Scientist: The target is 6-carboxy-5,6,7,8-tetrahydropterin synthase, with this sequence: MSKRRGKAVYELGVKSRFSAAHSLRDYAGKCASLHGHNWEVEVFVRGERLDRAGMVVDFGDLKQRVRAALSRFDHCDLRQLDEFRNENPTSENLARAVYMALKKEMPRGRFRLSRVVVRETPDSSAAYSEGE

The starting minibinder is: QRFRASPAGRRAVNEVEAELRRAMGRGRETANLIIFFFRSDAERYGMTAEDLVELMRRFLEAVRASGSTDFTALYQRFHRENPRMIELRRLGEQ

The two are predicted to dock like this:
Amino acid sequence: MSKRRGKAVYELGVKSRFSAAHSLRDYAGKCASLHGHNWEVEVFVRGERLDRAGMVVDFGDLKQRVRAALSRFDHCDLRQLDEFRNENPTSENLARAVYMALKKEMPRGRFRLSRVVVRETPDSSAAYSEGE
Amino acid sequence: QRFRASPAGRRAVNEVEAELRRAMGRGRETANLIIFFFRSDAERYGMTAEDLVELMRRFLEAVRASGSTDFTALYQRFHRENPRMIELRRLGEQ
């Protein structure tokens, strides 16, 4: 047996940001009014193998993919996006929408999208992941 | 990153923001959002108060020249395509 037999998994994380407005339909709380937030996003990917340079993926490449996926959420009213036509743009639903956008920018291969965390404020977060 | 300005710079920013709100009239909620986006970019890209005032004045010109009241669409086009906005973002990304 090889001395390297453990199921080592590498996890890489990058942070990104976008600015967007939201409001919640059929809700009486403070979020019923349209208002803007600077959303913080953390994106985690996982891989089991390193390339010749010792990387799961180049961080520059990963950051570029994340930026591309987030571009349609940036500087807009989230309610105008197709993803939120029938769903309130809550932090939970936004985390899922971002996850789905990221999957389109991350081809199947050496690493997989693990989870996405969005923060409406520094003190509050919602995460989305899919079982695999 | 929090945008910082001298007292004089803050007053200049406040003045152009007031002009934007007046130009958009019934679009006050939308104007407040657009002002929020400008301030957010100023923080993100390290813009000076002078840069921010310049950008908001250029957008104000677009608002006054527009026959449209879809101020959100006008702002999104400005943010995407305006040469000075693009230049300032590029400088701040260094």

Colleague: Everything said here about structures and binding comes from computational predictions, not from measurements.

Scientist: What happens when binder Phe37, in helix 2, changes to Asn?

Colleague: Predicted affinity decreases. The phenyl ring lies against target Ser19, Ala20, His75 and Cys76, bridging a strand and a loop. With Asn, the binder cannot be placed reliably, so there are no new contacts to compare. A short, polar amide probably cannot cover the surface that the ring does.

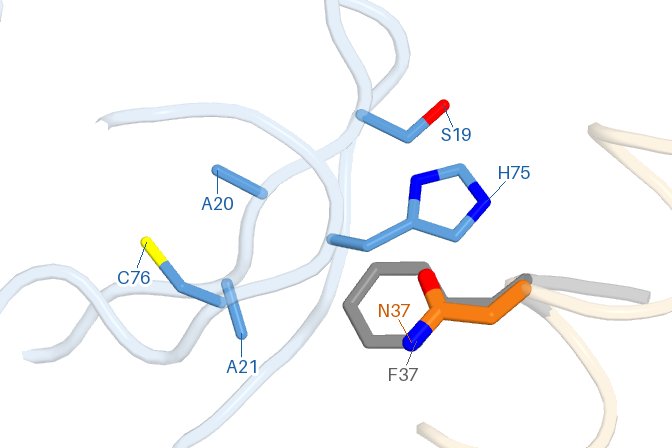
Binder Phe37 to Asn, with the old side chain in gray, the new one in orange, and target Ser19, Ala20, Ala21, His75 and Cys76 in blue. These views use one predicted model apiece and draw its polar contacts as dashes; the text goes by what most predictions agree on, which may be fewer bonds.

Scientist: And its neighbor on the binder, Phe36 to Tyr?

Colleague: That mutant is predicted to bind worse than the start. Phe36 rests on target Gly36 and His37, where glycine's lack of a side chain leaves the strand backbone accessible to a flat ring. Tyr adds only a hydroxyl, which may be awkward to accommodate there, though the mutant's placement is too uncertain to show it.

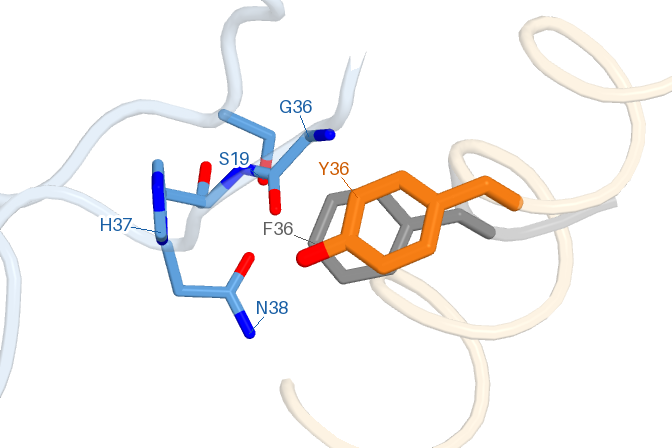
Binder Phe36 to Tyr, beside target Ser19, Gly36, His37 and Asn38.

Scientist: What about Thr72 to Met, in the binder's helix 4?

Colleague: It is expected to be a stronger binder. Neither side chain keeps a consistent contact with the target here, so the contacts don't explain the gain. Met generally suits a helix better than the beta-branched Thr, which may help. This mutant becomes the template, the design on which changes are made and against which they are judged.

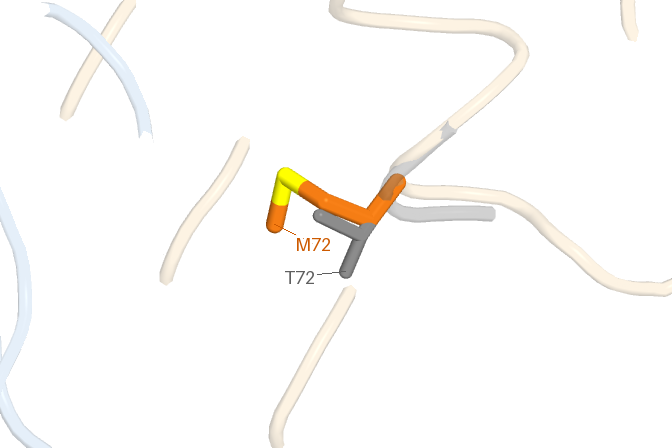
Binder Thr72 to Met, with no target residue near enough to draw.

Scientist: How does Arg10 to Glu, in the binder's helix 1, compare?

Colleague: Predicted affinity is essentially unchanged. Neither residue engages the target in any lasting way, which is presumably why reversing the charge matters so little. The template keeps Arg10.

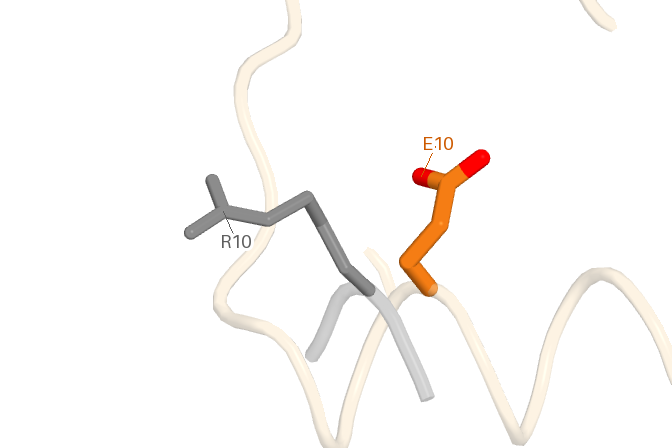
Binder Arg10 to Glu, with no target residue within drawing range.

Scientist: What does changing binder Phe36 to Gln do?

Colleague: Predicted affinity decreases sharply. The template has a ring against target Gly36 and His37, whereas the mutant has no dependable bound arrangement. Gln is flexible and polar, and likely a poor substitute for a broad, nonpolar face.

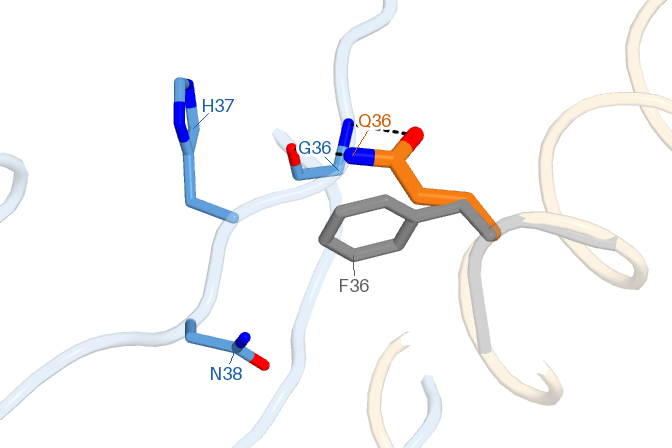
Binder Phe36 to Gln, near target Gly36, His37 and Asn38.

Scientist: And Phe36 to Met, at the same binder position?

Colleague: This one is expected to be a weaker binder. Met still lies on target Gly36 and His37. Elsewhere, binder Ser40 gains a hydrogen bond to target Ser19, while binder Glu29 stops packing against target Leu34. My inference is that a flexible hydrophobic chain can reach the same patch but only partly replaces a rigid ring.

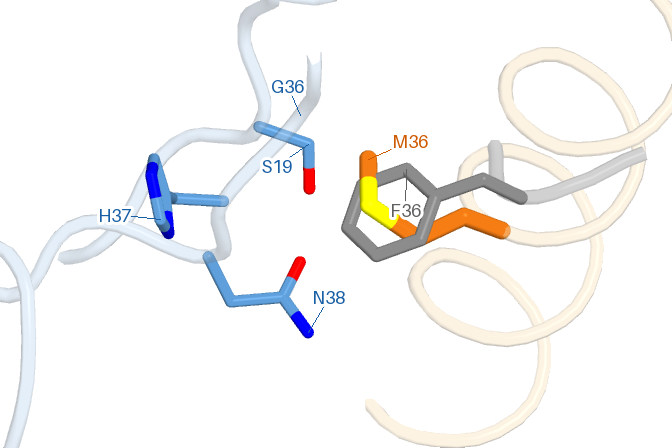
Binder Phe36 to Met, with target Ser19, Gly36, His37 and Asn38.

Scientist: Suppose the change is binder Phe37 to Arg.

Colleague: The mutant is predicted to bind far worse. In the template, Phe37 covers target Ser19, Ala20 and His75, but with Arg no trustworthy complex emerges. Burying a charged group where the ring sits would probably be costly, since none of those residues offers an opposite charge.

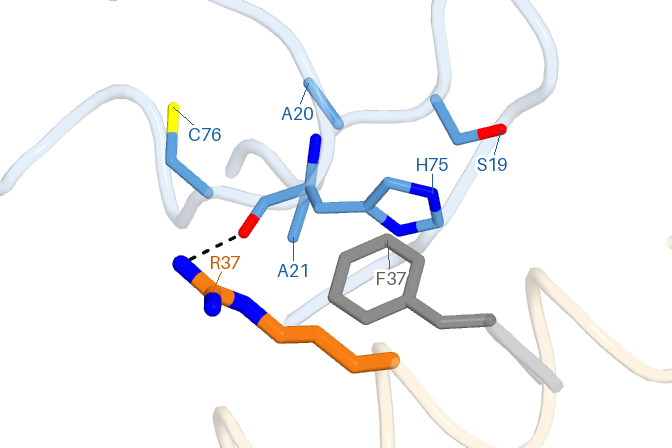
Binder Phe37 to Arg, among target Ser19, Ala20, Ala21, His75 and Cys76.

Scientist: One turn earlier in the binder's helix 2, what about Leu33 to Arg?

Colleague: There is a large decrease in predicted affinity. Leu33 makes a hydrophobic contact with the methyl group of target Ala21. How the Arg mutant would sit is unclear, but a long, charged side chain seems ill suited to that small nonpolar spot.

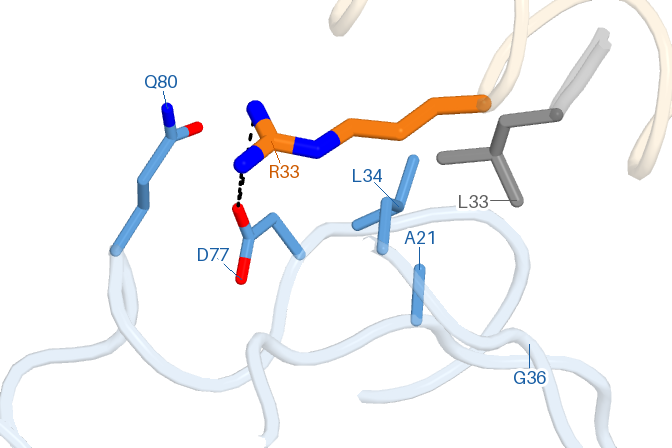
Binder Leu33 to Arg, with target Ala21, Leu34, Gly36, Asp77 and Gln80.

Scientist: How does binder Phe36 to Tyr fare on the template that carries Met72?

Colleague: It is predicted to bind worse here too. This time the contacts can be read: the ring stays on target Gly36 and His37, and Tyr forms a hydrogen bond to the backbone of target Asn38. Binder Ser40 also gains one to target Ser19. A polar group gives up bonds to water when it enters an interface, so the new bonds may not repay that cost.

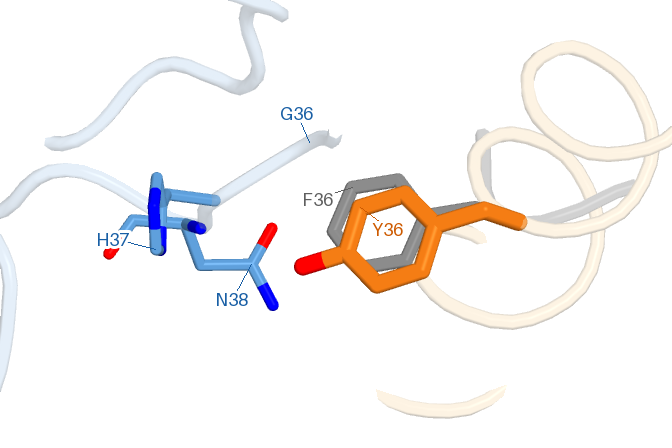
Binder Phe36 to Tyr, next to target Gly36, His37 and Asn38.

Scientist: What comes of changing binder Leu33 to Val?

Colleague: Predicted affinity increases. Where Leu touches only target Ala21, Val meets target Leu34 and His35 as well. The side chain is shorter yet still hydrophobic, and its compact shape may let the helix settle more snugly against this surface. Val33 joins Met72 in the template.

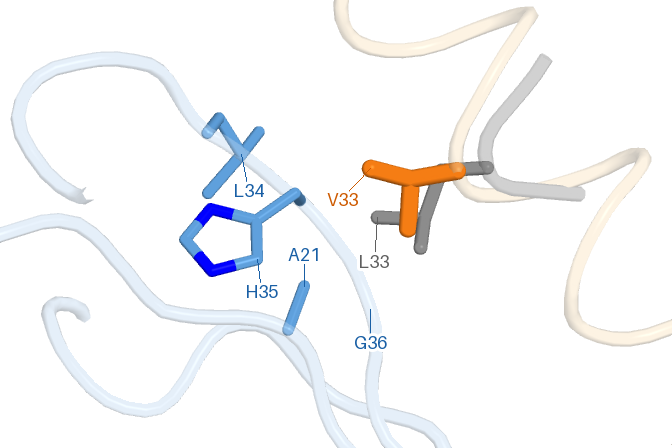
Binder Leu33 to Val, beside target Ala21, Leu34, His35 and Gly36.

Scientist: And Ser40 to Tyr, further along the binder's helix 2?

Colleague: A weaker binder is expected. Ser40 forms a hydrogen bond with target Asn38, and Tyr trades that for packing against target Ser19, Asn38 and His75. Although it touches more of the target, the ring may be too bulky for a place where a small hydroxyl fits.

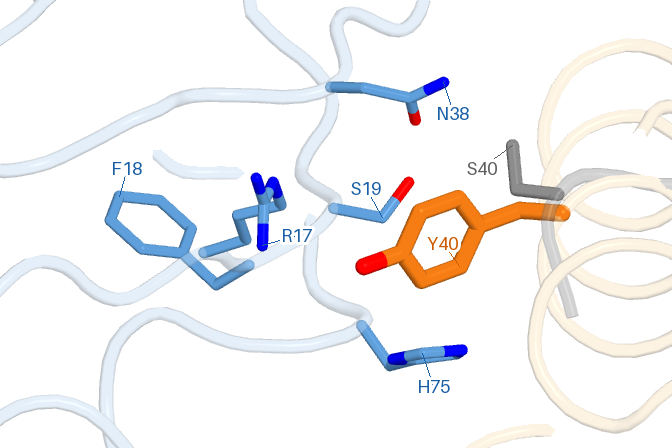
Binder Ser40 to Tyr, with target Arg17, Phe18, Ser19, Asn38 and His75.

Scientist: What about the next binder residue, Asp41 to Asn?

Colleague: Predicted affinity decreases. Asn keeps the hydrogen bond that Asp makes to target His75, but binder His79, in helix 4, loses its own bond to that histidine. Asp and Asn are nearly the same size, so the charged carboxylate may be what holds His75 in a suitable arrangement for both partners.

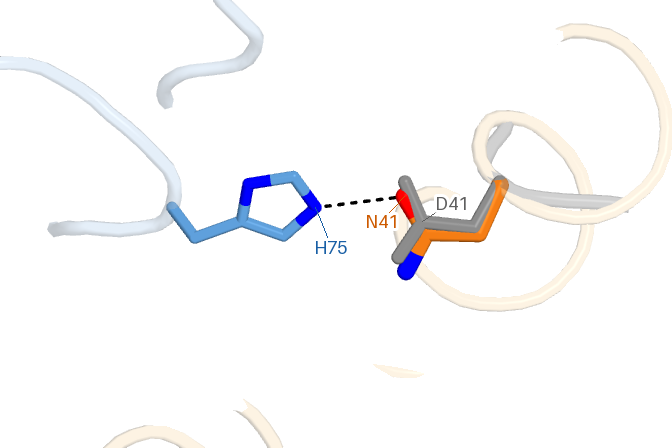
Binder Asp41 to Asn, beside target His75.

Scientist: How does binder Ser40 to Asn turn out?

Colleague: The mutant is predicted to bind worse. Asn retains the hydrogen bond to target Asn38 and adds one to target Ser19. However, binder Phe36, which also leans on Asn38 in the current template, loses that contact. Taken with the Tyr mutant, this suggests that position 40 has little room for anything larger than Ser.

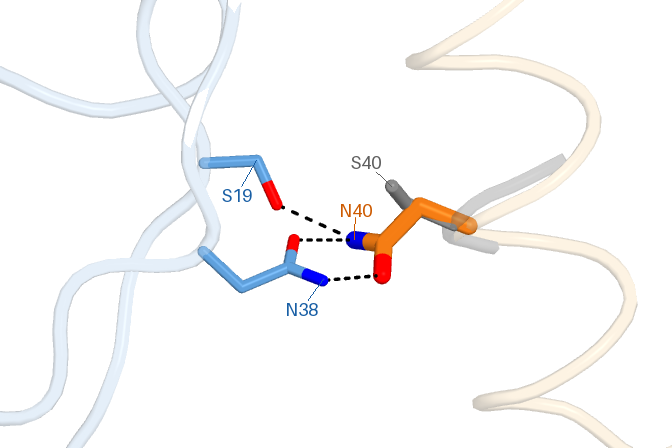
Binder Ser40 to Asn, near target Ser19 and Asn38.

Scientist: What is the effect of binder Phe37 to Gln?

Colleague: It is expected to be a much weaker binder. The ring's packing against target Ser19, Ala20 and His75 is gone, and the mutant has no well-defined position on the target. Asn, Arg and Gln differ in length and charge, yet all fall short, which points to a need for nonpolar bulk here.

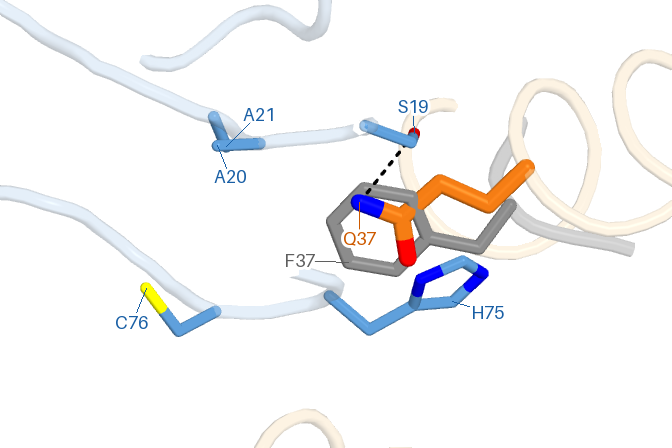
Binder Phe37 to Gln, with target Ser19, Ala20, Ala21, His75 and Cys76.

Scientist: And Tyr75 to Gln, in the binder's helix 4?

Colleague: That mutant is predicted to bind better. Tyr simply rests against target His75, while Gln keeps that contact and adds a hydrogen bond to the histidine's backbone. Binder Met72 now also touches target Cys76. The slimmer amide plausibly satisfies a backbone group while letting helix 4 fit more closely to this loop. Gln75 goes into the template.

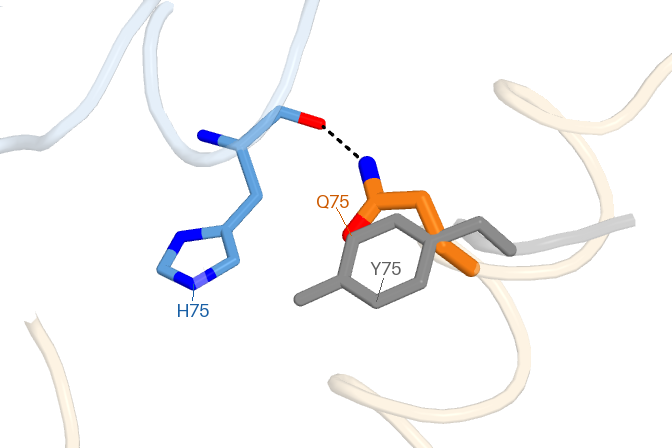
Binder Tyr75 to Gln, next to target His75.

Scientist: What happens with binder Phe36 to Ile?

Colleague: Predicted affinity decreases steeply. Phe spans target Gly36, His37 and Asn38, but Ile reaches only Gly36. Binder Glu29 also loses its packing against target Leu34, as does binder Arg44 against target Arg17, although binder Ser40 gains a hydrogen bond to target Ser19. Being hydrophobic is apparently not enough, as a short, branched side chain cannot lie along the strand the way a ring does.

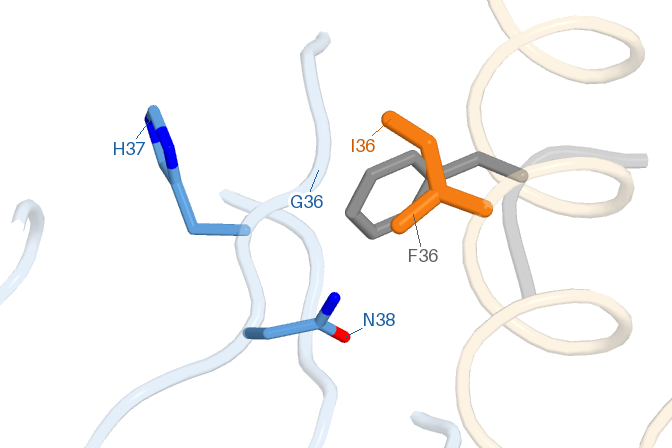
Binder Phe36 to Ile, beside target Gly36, His37 and Asn38.

Scientist: What about Arg44 to Glu, in the binder's helix 2?

Colleague: Predicted affinity stays about level. Arg44 lies against target Arg17 despite their shared positive charge, and Glu replaces that contact with a salt bridge. Water may screen these charges, or the attraction may merely offset the lost packing. The template keeps Arg44.

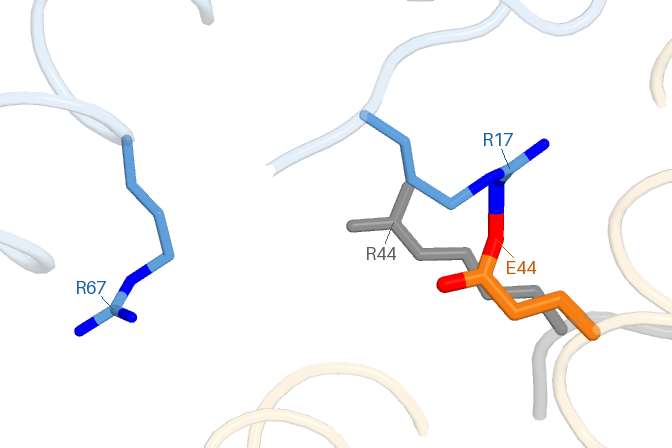
Binder Arg44 to Glu, with target Arg17 and Arg67.

Scientist: Which design comes out best overall?

Colleague: The one combining Leu33 to Val, Thr72 to Met and Tyr75 to Gln. It is predicted to bind far better than the start, and its interface is modelled with confidence. Its sequence is: QRFRASPAGRRAVNEVEAELRRAMGRGRETANVIIFFFRSDAERYGMTAEDLVELMRRFLEAVRASGSTDFMALQQRFHRENPRMIELRRLGEQ

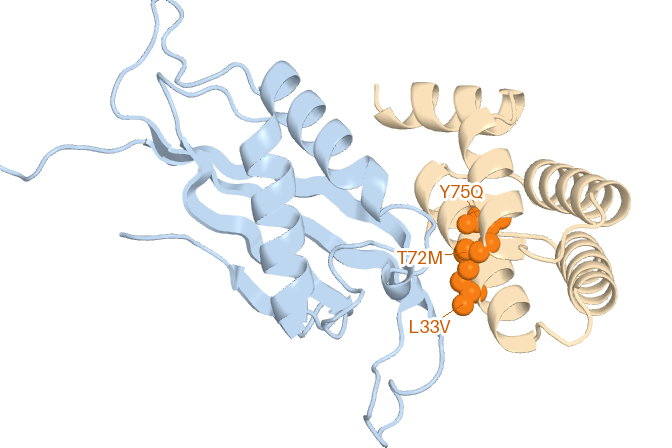
The whole final complex, with the target in pale blue, the binder in pale orange, and the side chains that differ from the start as orange spheres.

Scientist: So what does this target want from a binder?

Colleague: The predictions favor a hydrophobic core on the binder's helix 2, set against the target's strands. Position 33 does best with compact Val, against target Ala21, Leu34 and His35. Phe beats every replacement tried at position 36, lying along target Gly36 to Asn38, and at position 37, covering target Ser19, Ala20 and His75.

Around that core, they favor polar side chains that fit closely. Binder Ser40 bonds to target Asn38, while binder Asp41, Gln75, Gln76 and His79 all form hydrogen bonds with target His75, the glutamines through its backbone. Binder Met72 and Gln76 touch target Cys76. Binder Glu29 meets target Leu34 and binder Glu93 forms a salt bridge with target Arg67, though no mutant tests those positions.

The predictions argue against polar or charged replacements in the core, Met, Ile or even Tyr at binder position 36, larger residues at 40, and removing the charge at 41. They also give no automatic reward for an extra hydrogen bond or salt bridge, so each is best judged together with the packing around it.